# Fitting a nanobody to the UPF0102 protein Nwi_0116

This site on Nwi_0116, a UPF0102 protein from Nitrobacter winogradskyi, mixes nonpolar side chains with charged ones and exposed strand backbone. A binder must cover the greasy parts while compensating the polar groups for any water it displaces. Every structure here, and every gain, loss or tie in binding, is computed rather than measured.

Target: MRVAAFHAGLSAERRAAAYLIAKGYRILARRFRTPYGEIDIVARRRQLLAFVEVKARRSLDDAAYAVTRKQQQRIINAAQAWLMAHPEHETFEFRFDAMLIAPRRLPRHLLGAFDAST

Starting nanobody: QWQLVESGGGLVQAGGSLRLSCTASGFDFSELVLGWYRQTAGNEREWVAFINAGGLTYYADSVKGRFTISRDNAKNTVYLQMNSLKPEDTAVYYCAAMEIPPGRLRGSFKLYWGQGTPVTVSS

Numbering is sequential along each chain, with no antibody scheme. Edited residues belong to the binder, and their contact partners to the target. The starting nanobody is the first running best.

## Candidate 1

Problem: T57 in CDR2 hydrogen-bonds through its backbone to target Y36, while binder L111 in CDR3 touches M84, P87 and E90. What verdict describes the predicted effect of T57→G + L111→N on binding?

Solution: Decline. It is large, and the start stays. G57 keeps its bond, but N111 touches only E90. Uncovering nonpolar M84 and P87 is a plausible cost, although glycine's flexibility may contribute.

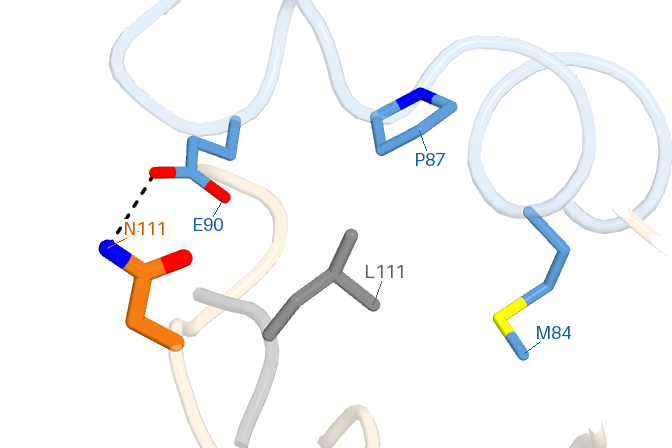
L111→N beside target M84, P87 and E90, with the old side chain gray, the new orange and target residues blue. In every panel, a dashed line is a polar contact in that particular model; the discussion ignores those that don't recur across predictions.

## Candidate 2

Problem: In CDR3, L105 touches target F114, and G107 pairs backbone to backbone with F94. Is binding preserved with L105→M + G107→M?

Solution: Preserved and improved, by prediction, making this the running best. M105 shifts to target R95 and L111. M107 keeps the pairing and adds packing against F94, F96 and D115. Either edit may help by burying more surface.

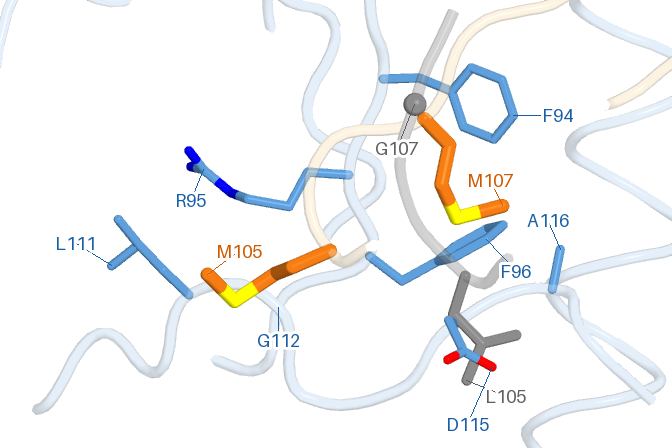
L105→M + G107→M among target F94, R95, F96, L111 and D115.

## Candidate 3

Problem: P101 in CDR3 has no lasting contact, while M107 touches target F94, F96 and D115. Will P101→F + M107→S let the binder engage more strongly?

Solution: Yes, slightly more strongly in the model, and both edits carry forward. S107 retains the F94 pairing and packing. F101 makes no lasting contact, but binder P102 now reaches target A116 and S117, suggesting that the loop settles differently.

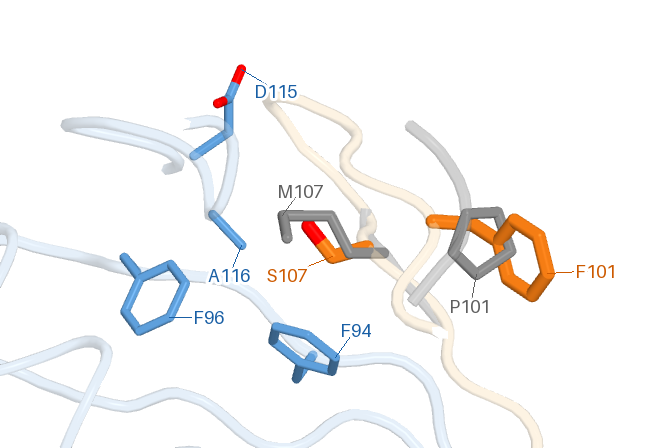
P101→F + M107→S with target F94, F96, D115 and A116.

## Candidate 4

Problem: M105 touches target L111, and F109 in CDR3 lies against L83, H89, E90 and F94. After M105→Q + F109→M, how well does the nanobody bind?

Solution: Probably about as well as before, the model says, so the running best stands. Q105 hydrogen-bonds to target L111's backbone. M109 still covers L83, E90 and F94, apparently standing in for the ring.

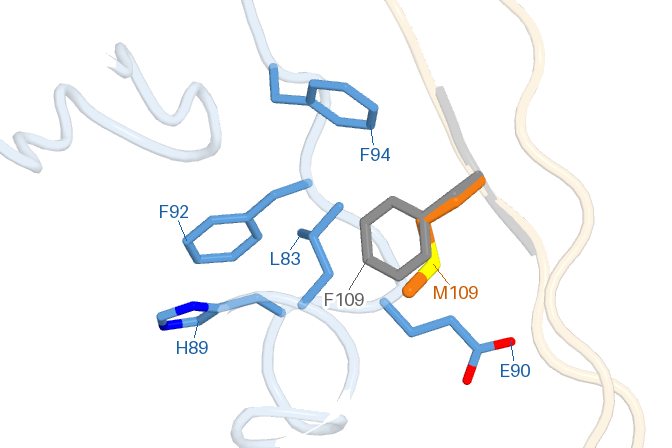
F109→M beside target L83, H89, E90 and F94.

## Candidate 5

Problem: M105→G + F109→L alters the same contacts, at target L111 and around L83 and F94. Does the binder become less sticky?

Solution: No, it is predicted to be about equally sticky, and neither edit is kept. G105 only grazes the target, while L109 holds L83, E90 and F94. The side chain at 105 seems dispensable.

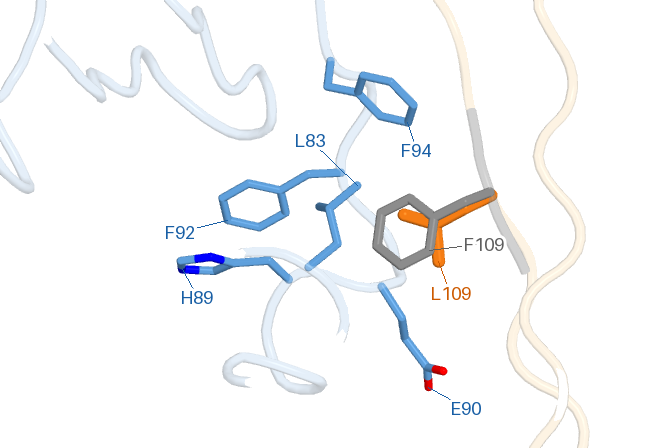
F109→L beside target L83, E90 and F94.

## Candidate 6

Problem: S107 pairs with target F94, and binder L111 rests on P87 and E90. What is the computed binding consequence of S107→L + L111→N?

Solution: Decline. The drop is large, and the edits are discarded. L107 adds contacts with F96, D115 and A116, but N111 loses P87. Both steep losses so far share this asparagine, which suggests that the proline needs a nonpolar partner.

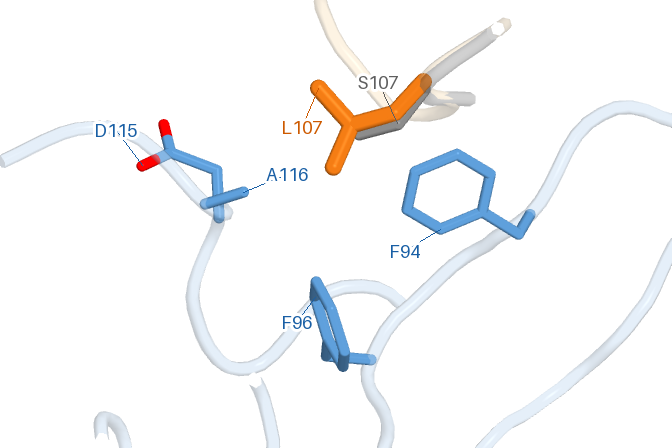
S107→L beside target F94, F96, D115 and A116.

## Candidate 7

Problem: F50 in CDR2 covers Q80, A81 and M84 on the target helix, and M98 in CDR3 covers Q80, L83 and M84. Is binding preserved with F50→D + M98→Y?

Solution: No, predicted binding is reduced, and the running best stays. D50 keeps only M84, and Y98 loses Q80. A carboxylate probably suits this largely nonpolar face poorly, though the bulkier tyrosine could share the blame.

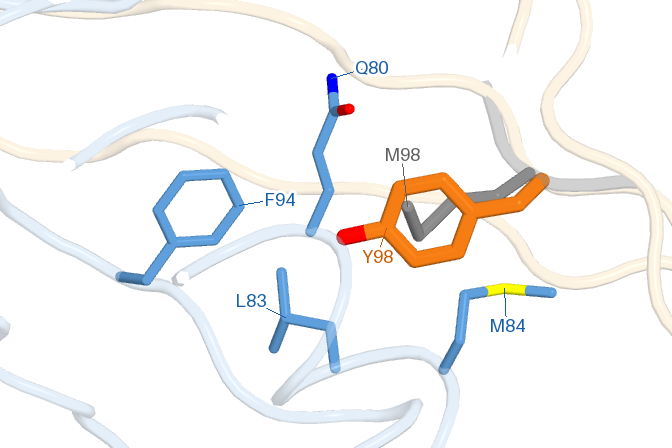
M98→Y beside target Q80, L83, M84 and F94.

## Candidate 8

Problem: M105 meets target L111, and F109 spans L83, H89, E90 and F94. Will M105→G + F109→Q strengthen engagement?

Solution: No, modelled binding is about as strong, so nothing carries forward. G105 makes little contact. Q109 lies against L83, E90 and F94 and hydrogen-bonds to the H89 and E90 backbone, which may offset losing the ring.

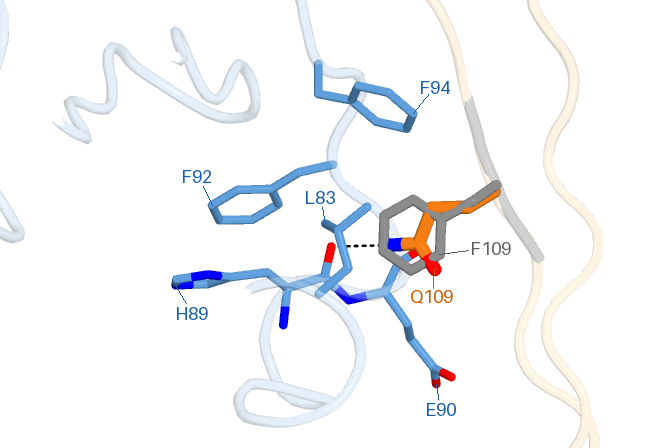
F109→Q beside target L83, H89, E90 and F94.

## Candidate 9

Problem: N52 in CDR2 hydrogen-bonds to target Q80. R104 in CDR3 bonds to the G112 backbone and touches F114. How well does the nanobody bind after N52→S + R104→Q?

Solution: It is expected to bind about as well, leaving the running best in place. S52 scarcely reaches Q80, and Q104 keeps the G112 bond. Neither the Q80 bond nor the charge at 104 appears essential.

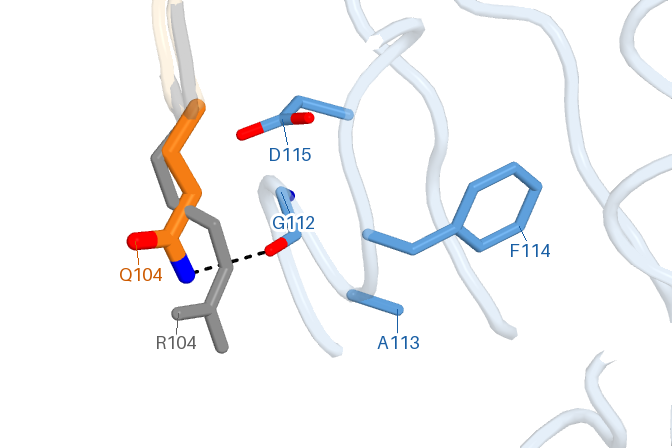
R104→Q beside target G112, F114 and D115.

## Candidate 10

Problem: Y58 in CDR2 rests on target T34, P35, Y36 and A81, and R104 on G112 and F114. Does Y58→F + R104→G make the binder less sticky?

Solution: No, it is predicted to be slightly stickier and becomes the running best. F58 keeps all but P35, G104 merely brushes the target, and binder K110 gains a salt bridge to target E90. That bridge may help, but neither edit can be credited alone.

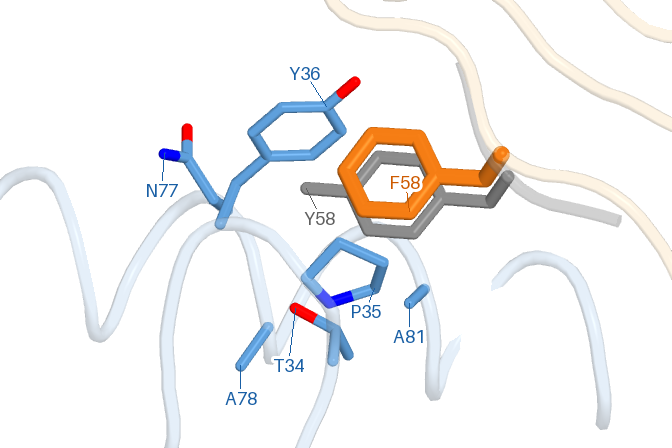
Y58→F beside target T34, P35, Y36 and A81.

## Candidate 11

Problem: V33 in CDR1 touches target Q80 and M84, and F58 touches T34, Y36 and A81. What word sums up the predicted binding change from V33→T + F58→N?

Solution: None. The running best is retained. T33 keeps M84, while N58 largely loses contact. The contacts do not explain why this costs so little.

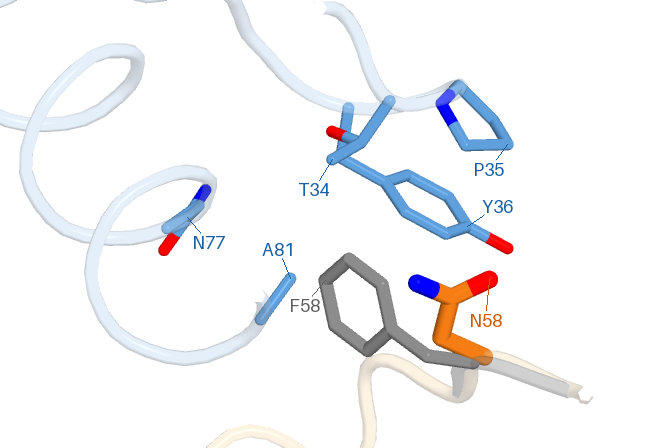
F58→N beside target T34, Y36 and A81.

## Candidate 12

Problem: E31 in CDR1 has no stable contact. Binder L111 touches target P87 and E90, with a bond from its backbone to E90. Is binding preserved with E31→I + L111→I?

Solution: Preserved and slightly improved in the prediction, so both edits are kept. I111 retains P87 and the E90 bond, while I31 has no stable partner. Binder W113 gains P87 and binder G104 bonds to D115, so the benefit may be indirect.

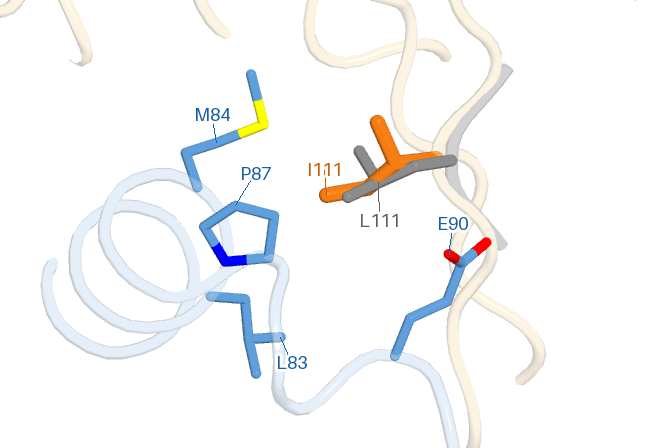
L111→I beside target M84, P87 and E90.

## Candidate 13

Problem: F58 covers target T34, Y36 and A81, and the G104 backbone bonds to D115. Will F58→Y + G104→R make the binder engage more strongly?

Solution: No, about as strongly by computation, and the running best holds. Y58 adds a bond to the N77 backbone, and R104 forms a salt bridge with D115. Since this reverses candidate 10, the difference between the pairs is probably marginal.

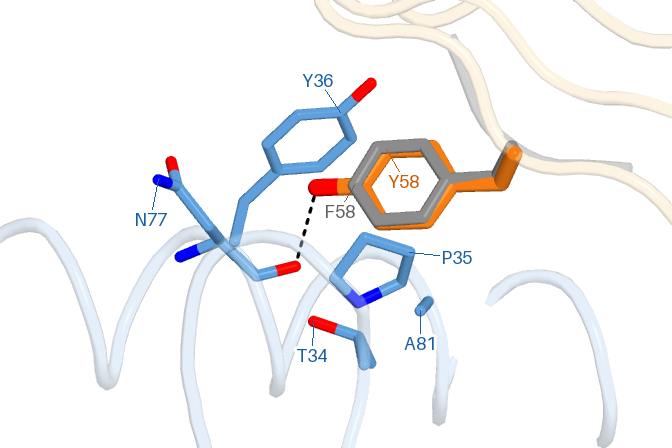
F58→Y beside target T34, Y36, N77 and A81.

## Candidate 14

Problem: L56 in CDR2 leans on target Y36, and F109 on L83, H89, E90 and F94. After L56→G + F109→A, how well does the nanobody bind?

Solution: Probably less well, according to the model, so both edits are dropped. The small replacements hardly reach their partners, and binder T57 loses its Y36 bond. Lost packing at either site could be responsible.

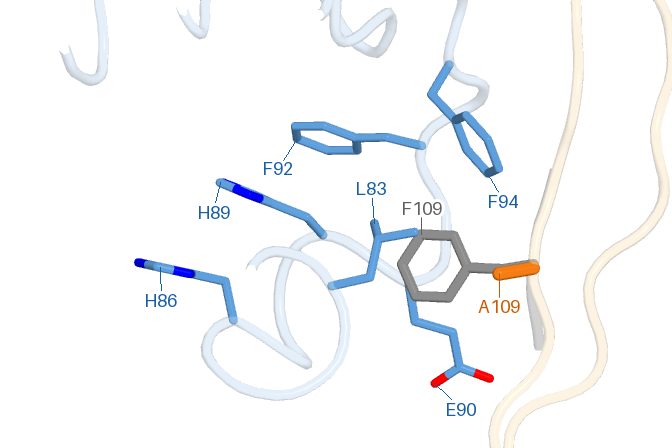
F109→A beside target L83, H89, E90 and F94.

## Candidate 15

Problem: M98 touches target Q80, L83 and M84, and F109 spans L83, H89, E90 and F94. Is the binder less sticky with M98→L + F109→Q?

Solution: No, predicted stickiness is about equal, and the running best remains. L98 keeps L83 and M84. Q109 touches L83 and E90 and bonds to the H89 and F92 backbone. Both seem large enough to keep the helix covered.

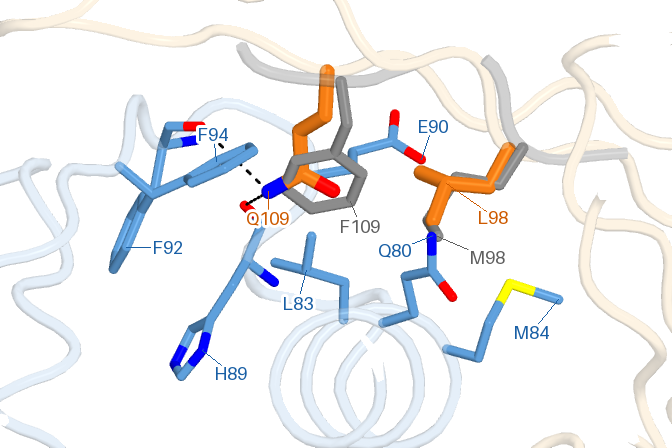
M98→L + F109→Q among target L83, M84, H89, E90 and F92.

## Candidate 16

Problem: In CDR3, I100 grazes target Q80 and F94, and R106 forms a salt bridge with E93. What does the model give as the binding effect of I100→L + R106→H?

Solution: None. Neither edit is adopted. L100 settles against F94, and H106 hydrogen-bonds to E93, perhaps making up for the lost salt bridge.

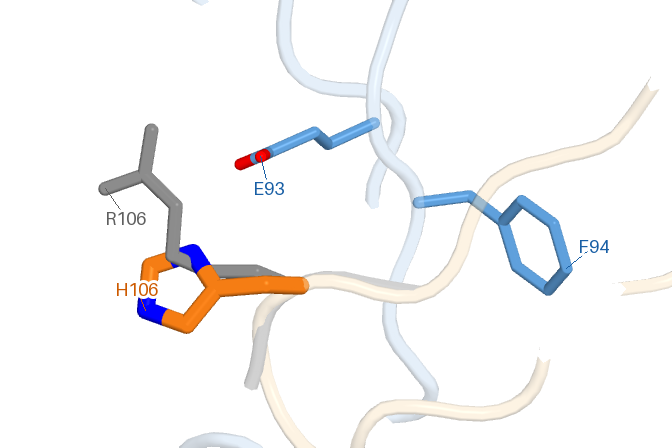
R106→H beside target E93 and F94.

## Candidate 17

Problem: L34 in CDR1 skims target M84, while F109 covers L83, H89, E90 and F94. Is binding preserved with L34→V + F109→R?

Solution: No, it is predicted to fall, and the running best stays. V34 has no lasting contact. R109 bonds to the backbone of L83, H86, H89 and E90, but binder K110 loses E90 and binder W113 loses P87. Burying a charge may cost more than the bonds repay, or V34 may disturb the nanobody's core.

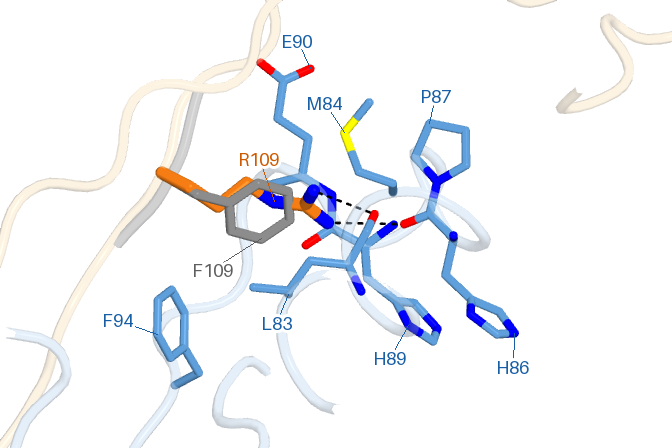
F109→R beside target L83, H86, H89 and E90.

## Candidate 18

Problem: M105 touches target R95 and L111, while binder I111 touches P87 and bonds to E90. Will M105→G + I111→F give stronger engagement?

Solution: No, predicted strength is about the same, so the edits are left out. G105 only brushes R95. F111 spreads over L83, M84, P87 and E90 without the backbone bond, suggesting that this position accepts varied nonpolar shapes.

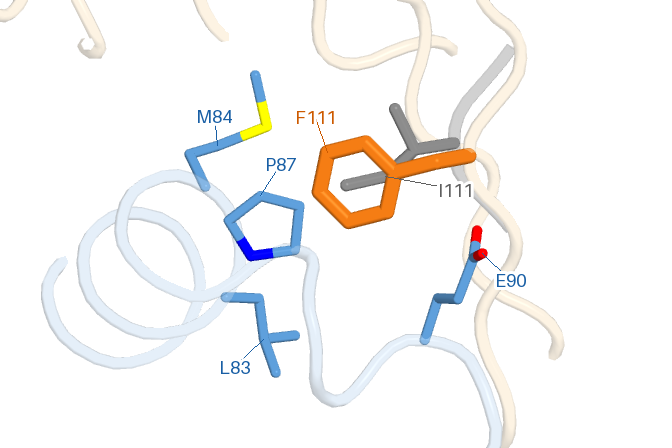
I111→F beside target L83, M84, P87 and E90.

## What this target wants

The overall best is candidate 12, predicted to bind far better than the start, with a confidently modelled interface. It carries E31→I + Y58→F + P101→F + R104→G + L105→M + G107→S + L111→I.

Final nanobody: QWQLVESGGGLVQAGGSLRLSCTASGFDFSILVLGWYRQTAGNEREWVAFINAGGLTFYADSVKGRFTISRDNAKNTVYLQMNSLKPEDTAVYYCAAMEIFPGGMRSSFKIYWGQGTPVTVSS

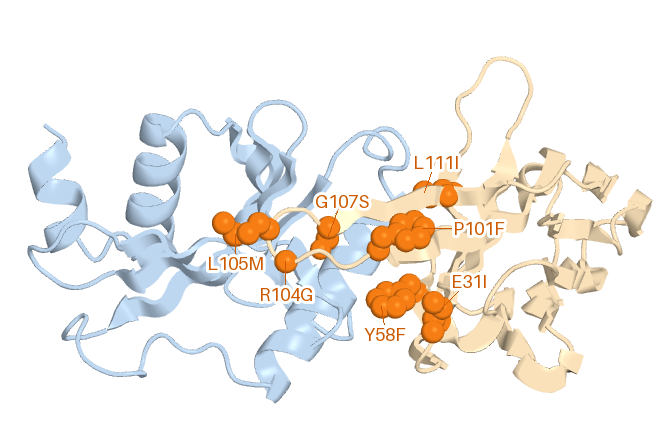
The final complex, with the target pale blue, the binder pale orange and side chains that differ from the start as orange spheres.

The predictions favor nonpolar cover over the target's Q80–A85 helix and neighboring P87, supplied by binder V33, Y37, W47, F50, M98, I111 and W113. Binder position 111 suits leucine, isoleucine or phenylalanine. Position 109 favors a sizeable uncharged side chain reaching target L83 and E90, with phenylalanine, methionine, leucine and glutamine faring similarly. The backbone at 107 pairs with target F94 in every variant tried, while binder positions 58, 104 and 105 tolerate very different side chains.

The predictions argue most against asparagine at binder position 111. They also disfavor aspartate at 50 with tyrosine at 98, truncating 56 and 109 together, and arginine at 109 with valine at 34. Because the edits come in pairs, each single-position preference remains an inference.